The target was MtrA, an OmpR family two-component response regulator from Actinoplanes.

Target sequence: MNQNLVVIAEDDREVRDVLSFAVESAGHRAIGVRDGRTALRVLLVARPVALITDVLKPDMNGLELCRLARDSGDGRTAILMVSANAHQHDMRAGLRAGADRYLTKPVISQQLVAEMRDVITARGTVAAITAPNGAAGIGDNPRGLEGAPSAG

Starting minibinder: MPGTQKEELLRFAARIAKKLAKTPEDKAEYEAIRAEILAGESDVPDPDIVFRMLNFLLRLIEKAKQ

Backbone model:
Amino acid sequence: MNQNLVVIAEDDREVRDVLSFAVESAGHRAIGVRDGRTALRVLLVARPVALITDVLKPDMNGLELCRLARDSGDGRTAILMVSANAHQHDMRAGLRAGADRYLTKPVISQQLVAEMRDVITARGTVAAITAPNGAAGIGDNPRGLEGAPSAG
Amino acid sequence: MPGTQKEELLRFAARIAKKLAKTPEDKAEYEAIRAEILAGESDVPDPDIVFRMLNFLLRLIEKAKQ
Repeated sequence: MNQNLVVIAEDDREVRDVLSFAVESAGHRAIGVRDGRTALRVLLVARPVALITDVLKPDMNGLELCRLARDSGDGRTAILMVSANAHQHDMRAGLRAGADRYLTKPVISQQLVAEMRDVITARGTVAAITAPNGAAGIGDNPRGLEGAPSAG
Repeated sequence: MPGTQKEELLRFAARIAKKLAKTPEDKAEYEAIRAEILAGESDVPDPDIVFRMLNFLLRLIEKAKQ
């Protein structure tokens, strides 16, 4: 039913609405949330195909949200982080926390959607190859999906 | 009759642009993209033009935070 659900964790309502428009224009269903704890609840209950989150949040750091999303046991949610900070150290921190992509503001919405769909496809391909129950022990970075559009 | 996808996008975009498009260049960009959306043949706008509007709105929002 909601196999195309995307969660957008963004404190700014207007940014959240713009990103929701972008995601829905691409054929997904968007749920916008304003804080990290709500994002985590939706991740655990609804198991979206993707999470788009900024790095800095008032209640929960985006890095912590990524780690908790990966630790939830599903491991299939595409995670894209968006940040004003383009420093390589911060980009590496996001990818090590479990984000598949790290994009800098200002966001180019078609790039965001294209990157999201690429990650969804890559993670879906890996899940299909390992089903039924072929690779239950997917570590943090088993195939090097971090930052690489072509890596499976 | 409920708004079309085109009408919903334009209503949303107008609210943000009216508030945040302050320079003549920003106002002109808004009007150009709006005109392209309105000129489209379908009630469902061209995805490329939709993304141009959304990217423009994101830039306005980011500038306003400065």

Every structure and change in binding described here came from a computed prediction for that variant, and none was measured.

## Trial 1: positions 9, 51, 54 and 57

The starting design, the first reference, received four mutations: L to W at position 9, F to L at 51, L to I at 54 and L to W at 57. Binder L9, in helix 1, had touched target F21. In helix 3, F51 had met target A22, S109, Q110 and V113, L54 had covered V18, F21 and A22, and L57 had touched V18.

Relative to the reference, predicted binding deteriorated sharply. The variant could not be placed reliably and was dropped. Two tryptophans may have crowded the interface, but no single mutation could be blamed.

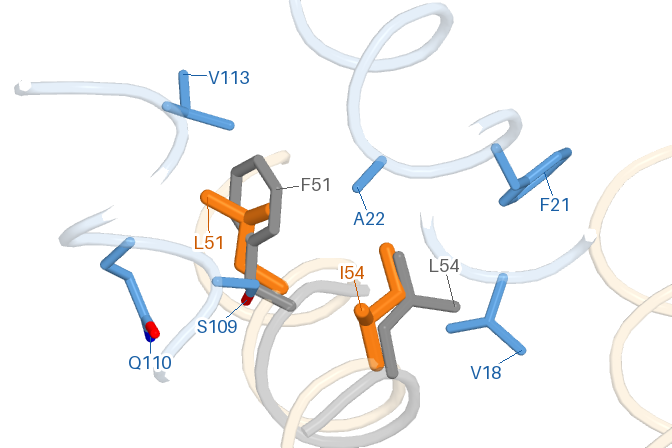
L to I at 54 and F to L at 51 near target V18, F21, A22 and Q110, with old side chains gray, new ones orange and target residues blue. Throughout, dashed lines are the polar contacts of just the one model drawn; the description keeps to bonds found in a majority of the models.

## Trial 2: position 54

The mutation was L to V at position 54, where leucine had rested on target V18, F21 and A22.

Honestly, this mutant looked like a wash in the prediction, so the reference stayed. Valine kept target V18 and A22 and traded F21 for S109, suggesting that this mostly hydrophobic spot tolerated a smaller aliphatic side chain.

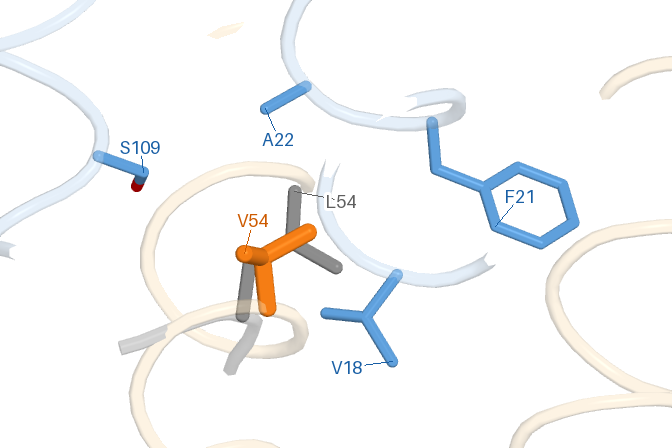
L to V at 54, with target V18, F21, A22 and S109.

## Trial 3: position 8

In helix 1, E to R at position 8 replaced a glutamate that had only grazed target F21.

The variant's predicted grip on the target tightened greatly, and it became the reference. R8 lay against target F21, while binder L57 eased away from target V18. Arginine's long side chain can cover an aromatic ring, and its charge probably suited a target helix carrying D17 and E24 better than glutamate's did.

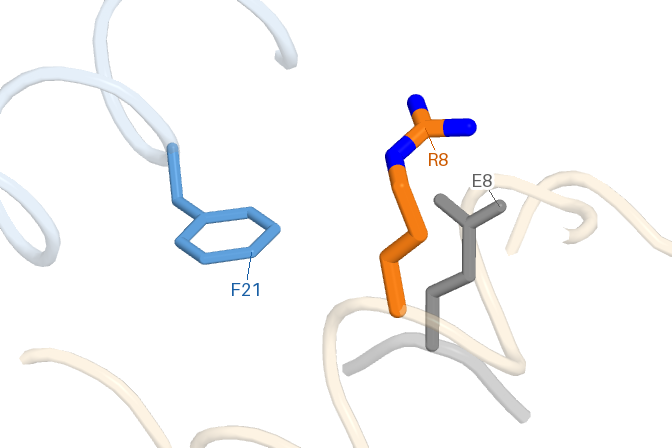
E to R at 8, beside target F21.

## Trial 4: position 54

Next came L to W at position 54, again replacing the leucine seated on target V18, F21 and A22.

Predicted affinity stood far below that of the reference, which was retained. No dependable binding arrangement emerged. The indole was plausibly too bulky for the space between the helices.

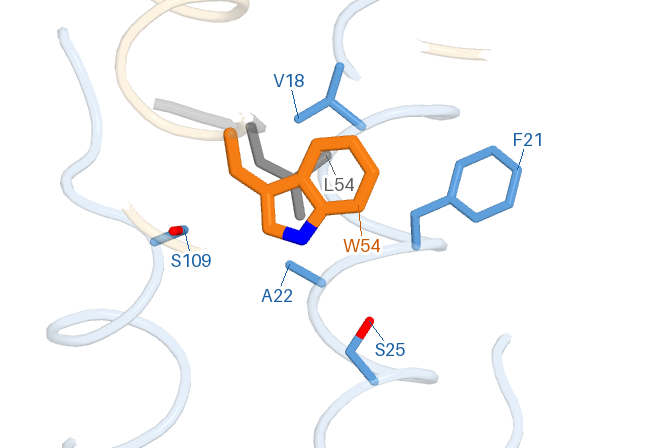
L to W at 54, with target V18, F21, A22, S25 and S109.

## Trial 5: positions 57 and 58

This trial paired L to M at position 57 with L to I at 58. Binder L57 had just brushed target V18, whereas L58 had contacted both V18 and V107.

This variant was one to drop, as it was predicted to bind worse. M57 remained marginal, and I58 kept target V18 but lost V107. Isoleucine branches close to the backbone and may have reached that target loop less easily, although neither mutation was tested alone.

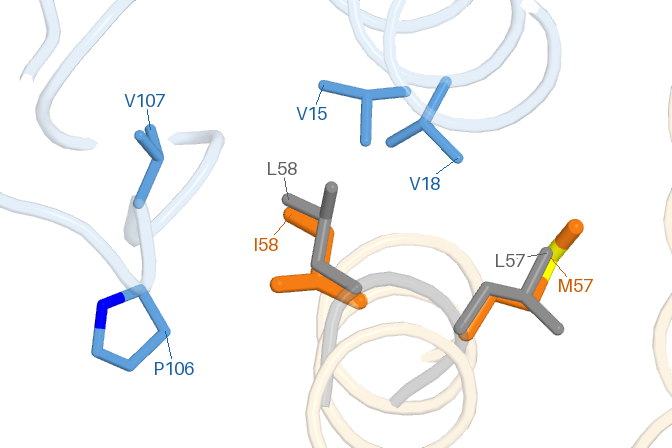
L to I at 58 and L to M at 57, with target V15, V18, P106 and V107.

## Trial 6: positions 9, 54, 61 and 62

The mutations were L to E at position 9, L to Y at 54, I to V at 61 and E to Q at 62. On the target, F21 had met binder L9, the V18, F21 and A22 patch had held L54, E14 had touched I61, and K105 had been just within reach of E62.

The set left a much weaker predicted binder, with no trustworthy placement, and was discarded. A charge beside target F21 and a large ring at binder position 54 were both reasonable suspects.

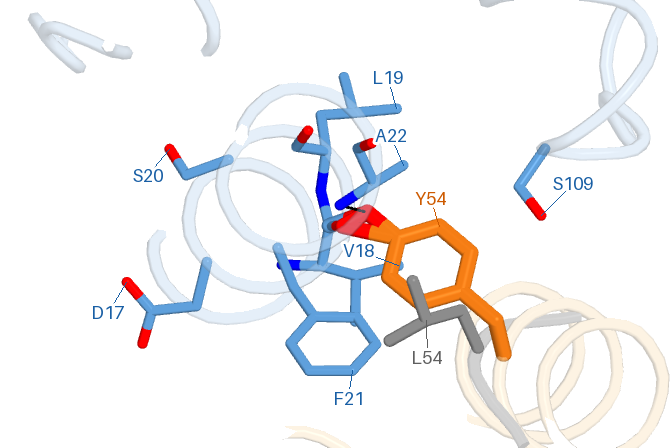
L to Y at 54, with target residues including V18, F21, A22 and S109.

## Trial 7: positions 12 and 61

F to L at position 12 came with I to N at 61. Binder F12 had lain across target D17, V18 and F21, and I61 had leaned on target E14.

Relative to the reference, predicted binding improved greatly, and both mutations were carried forward. L12 kept the same partners, while N61 hydrogen bonded to target D12. Binder Q5 and V50 reached target F21 and R8 formed a salt bridge with target E24, although F51 lost target A22 and V113. The smaller leucine may have let the helices settle differently while asparagine suited the acidic edge, but their contributions could not be separated.

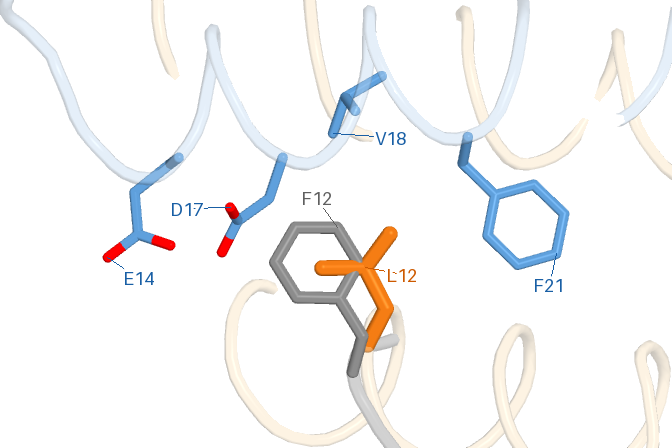
F to L at 12, with target E14, D17, V18 and F21.

## Trial 8: positions 1, 51, 58 and 62

This variant carried M to P at position 1, F to N at 51, L to F at 58 and E to H at 62. Binder M1 had made no lasting contact. F51 had touched target S109 and Q110, L58 had met V15, V18 and V107, and E62 had rested on P106.

Honestly, the mutant looked like an improvement in predicted binding, and it became the reference. N51 hydrogen bonded to target S109 and stayed against Q110. F58 contacted target V18, L19, V107 and S109, and H62 lay along target K105 and P106. Binder N55 lost one hydrogen bond to target S109, and R8 lost its salt bridge. Fuller packing between the target's helix and loop may have outweighed those losses, though the gain belonged to the whole set.

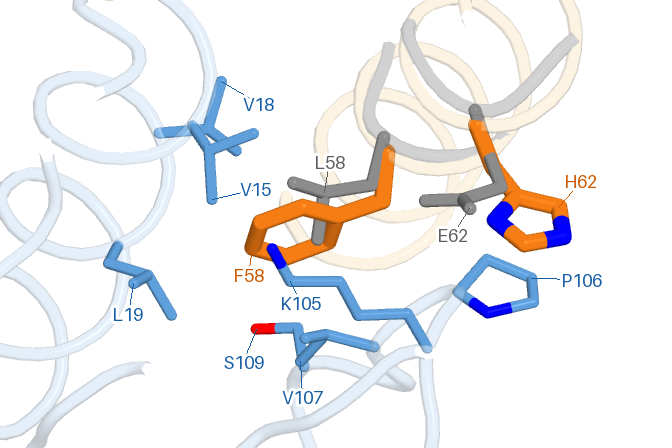
L to F at 58 and E to H at 62, with target V18, L19, K105, P106, V107 and S109.

## Trial 9: positions 8, 55, 59 and 62

The mutations were R to W at position 8, N to H at 55, R to G at 59 and H to I at 62. Binder R8 had by now only skimmed target F21. N55 had touched target I108 and hydrogen bonded to Q110 and the S109 backbone. R59 and H62 had both met target P106, with H62 also on K105.

The modelled grip loosened severely, so the reference stayed. W8 contacted target F21 and E24, and I62 kept histidine's partners. H55 touched target P106 and I108 but made neither hydrogen bond, and G59 lost contact. The missing bonds were a likely cost, and glycine may also have destabilized helix 3.

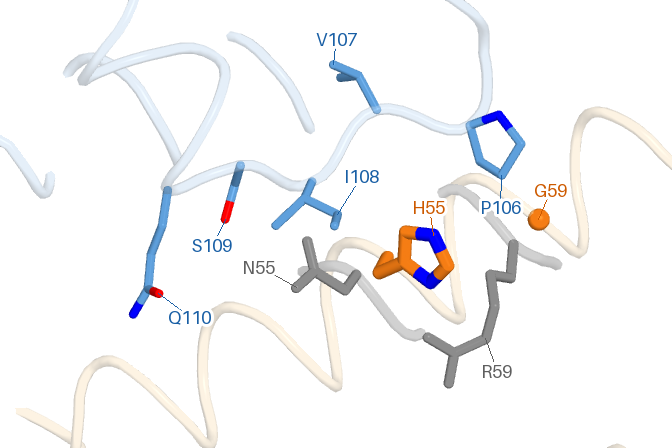
N to H at 55 and R to G at 59, with target P106 through Q110.

## Trial 10: positions 2, 45, 61 and 62

P to S at position 2 and P to V at 45 changed loop residues with no stable target contact. They came with N to I at 61, where asparagine had bonded to target D12 and touched V15, and H to E at 62, where histidine had met target K105 and P106.

Computed affinity stood about level with that of the reference, which was kept. I61 lay against target E14 and V15, and E62 retained K105 and P106. Nonpolar contact may have offset the lost hydrogen bond, so N61 did not appear essential.

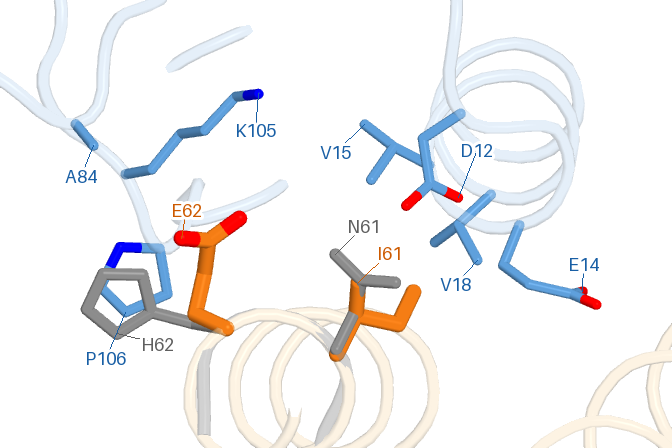
N to I at 61 and H to E at 62, with target D12, E14, V15, K105 and P106.

## Trial 11: positions 61 and 62

N to R at position 61 was combined with H to K at 62. Binder N61 had engaged target D12 and V15, and H62 had covered target K105 and P106.

This variant was a drop, expected to bind far worse. R61 formed salt bridges with target D12 and E14, yet K62 had no settled partner, N55 lost its bond to target Q110, and F58 shifted from target V18 to V15. Target K105 may have repelled the lysine, or the long arginine may have displaced helix 3. New salt bridges apparently could not pay for the disturbance.

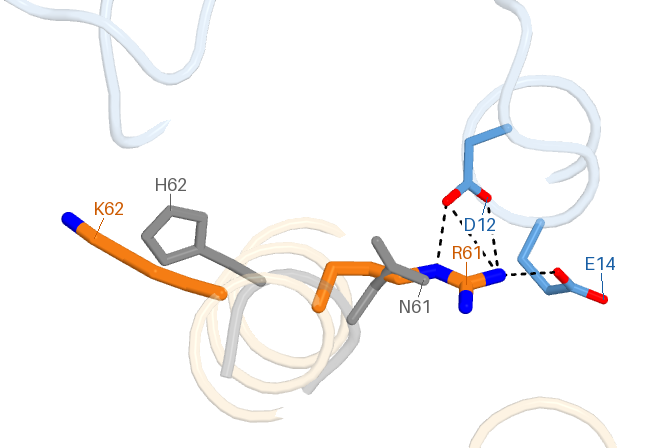
N to R at 61 and H to K at 62 near target D12 and E14, with the old binder laid onto the new pose.

## Trial 12: positions 5, 12, 55 and 62

The mutations were Q to F at position 5, L to K at 12, N to L at 55 and H to N at 62. Binder Q5 had touched target F21 and bonded to S25, and L12 had covered D17, V18 and F21. Binder N55 had engaged target I108 through Q110, and H62 had met K105 and P106.

These changes left a far weaker binder in the prediction, and none was kept. With no credible docking arrangement, contacts could not explain the result. Burying lysine against hydrophobic residues and removing the amide at 55 were plausible causes.

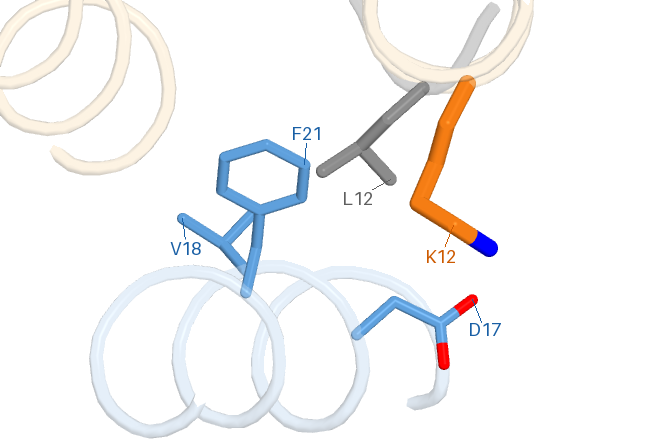
L to K at 12 near target D17, V18 and F21, with the variant laid onto the earlier design's pose.

## Trial 13: position 50

V to A at position 50 shortened a side chain that had touched target F21.

Relative to the reference, predicted binding persisted essentially unchanged, and valine stayed. A50 no longer held the target. That contact was probably dispensable because binder Q5, L9, L12 and L54 also surrounded target F21.

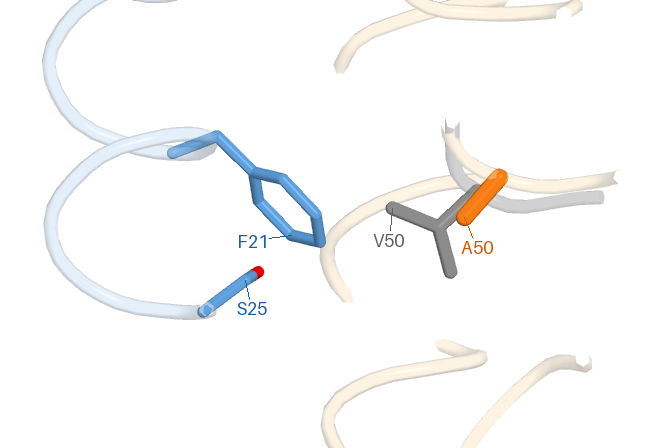
V to A at 50, with target F21 and S25.

## Trial 14: positions 5 and 54

Q to L at position 5 accompanied L to W at 54. Binder Q5 had contacted target F21 and bonded to S25, while L54 had sat among target V18, F21, A22 and S109.

Honestly, the mutant looked like a long step backward in modelled binding and was set aside. L5 touched only target S25. W54 added target L19 to leucine's partners, but binder N55 lost both hydrogen bonds. Since tryptophan alone had also fared badly in trial 4, its bulk likely pushed the neighboring polar contacts out of alignment.

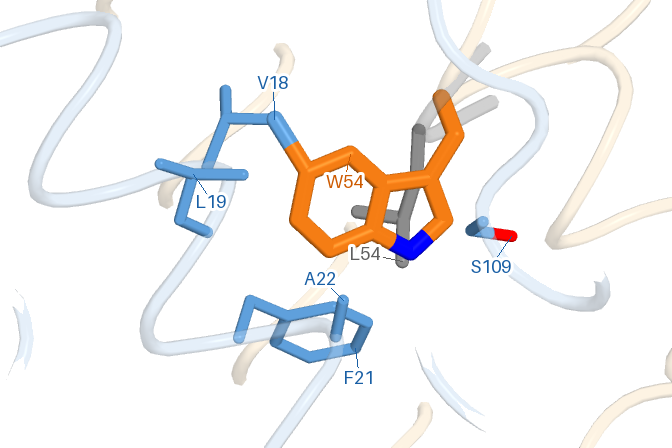
L to W at 54, with target V18, L19, F21, A22 and S109.

## Trial 15: position 50

V to L at position 50 enlarged the residue that had rested against target F21.

The predicted grip neither tightened nor loosened appreciably, and the reference stayed. L50 kept target F21, which binder R8 now also contacted. With alanine, valine and leucine performing alike, this position seemed to be a permissive edge.

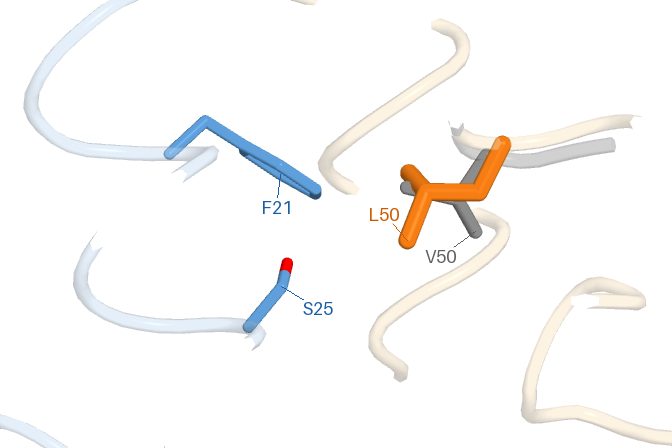
V to L at 50, with target F21 and S25.

## Trial 16: positions 14 and 62

A to E at position 14 was paired with H to T at 62. Binder A14 had lacked a consistent partner, and H62 had touched target K105 and P106.

Expected affinity stood roughly level with that of the reference, so neither mutation was adopted. The new glutamate stayed off the interface, and T62 kept only target P106, suggesting that packing against K105 contributed little.

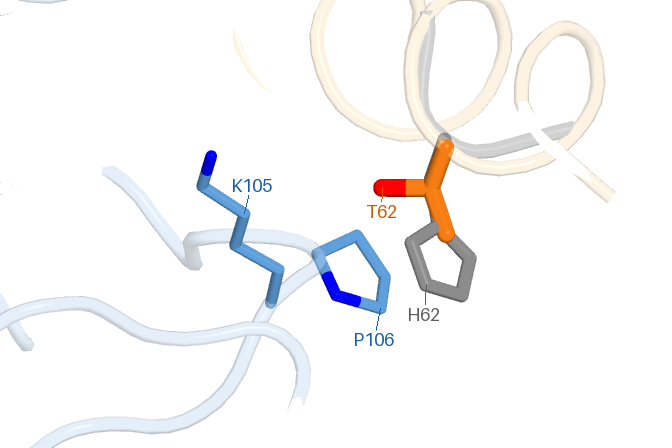
H to T at 62, with target K105 and P106.

## The best design and what the predictions favored

The trial 8 variant ranked best, with predicted binding far above that of the start. It carried M to P at position 1, E to R at 8, F to L at 12, F to N at 51, L to F at 58, I to N at 61 and E to H at 62.

Final sequence: PPGTQKERLLRLAARIAKKLAKTPEDKAEYEAIRAEILAGESDVPDPDIVNRMLNFLFRLNHKAKQ

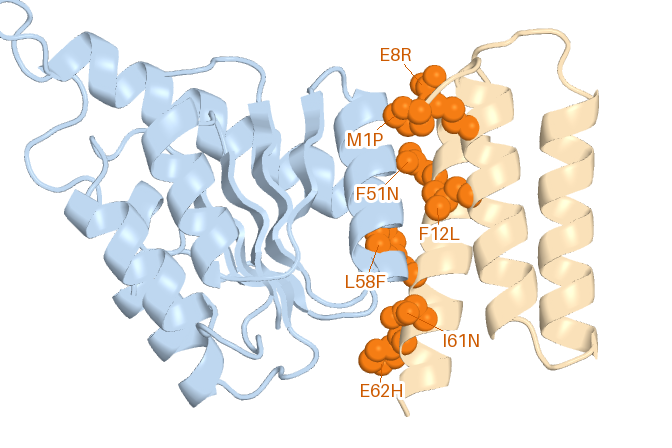
The whole final complex, with the target pale blue, the binder pale orange and side chains that differ from the start as orange spheres.

The predictions favored moderately sized hydrophobic residues around target V18 and F21, supplied by binder leucines 9, 12, 54 and 57. Position 54 also accepted valine, while an aromatic ring fitted at 58, between target V18, L19 and V107. At position 8, arginine in place of glutamate was the only gain traced to a single mutation.

Around that core, the favored design had asparagines at 51 and 55 for hydrogen bonds to the target's S109 and Q110 region. Binder R15, K19 and K65 paired with the acidic patch of target D12, E14 and D17, though they were never varied. Position 50 was forgiving, and in combined mutations 61 accepted asparagine or isoleucine and 62 accepted histidine, glutamate or threonine.

The predictions disfavored large aromatics at 54 and every variant in which position 55 lost its bond to target Q110. On the less certain evidence of grouped mutations, they also argued against charges at 9 or 12, isoleucine at 58, glycine at 59, and basic residues at both 61 and 62.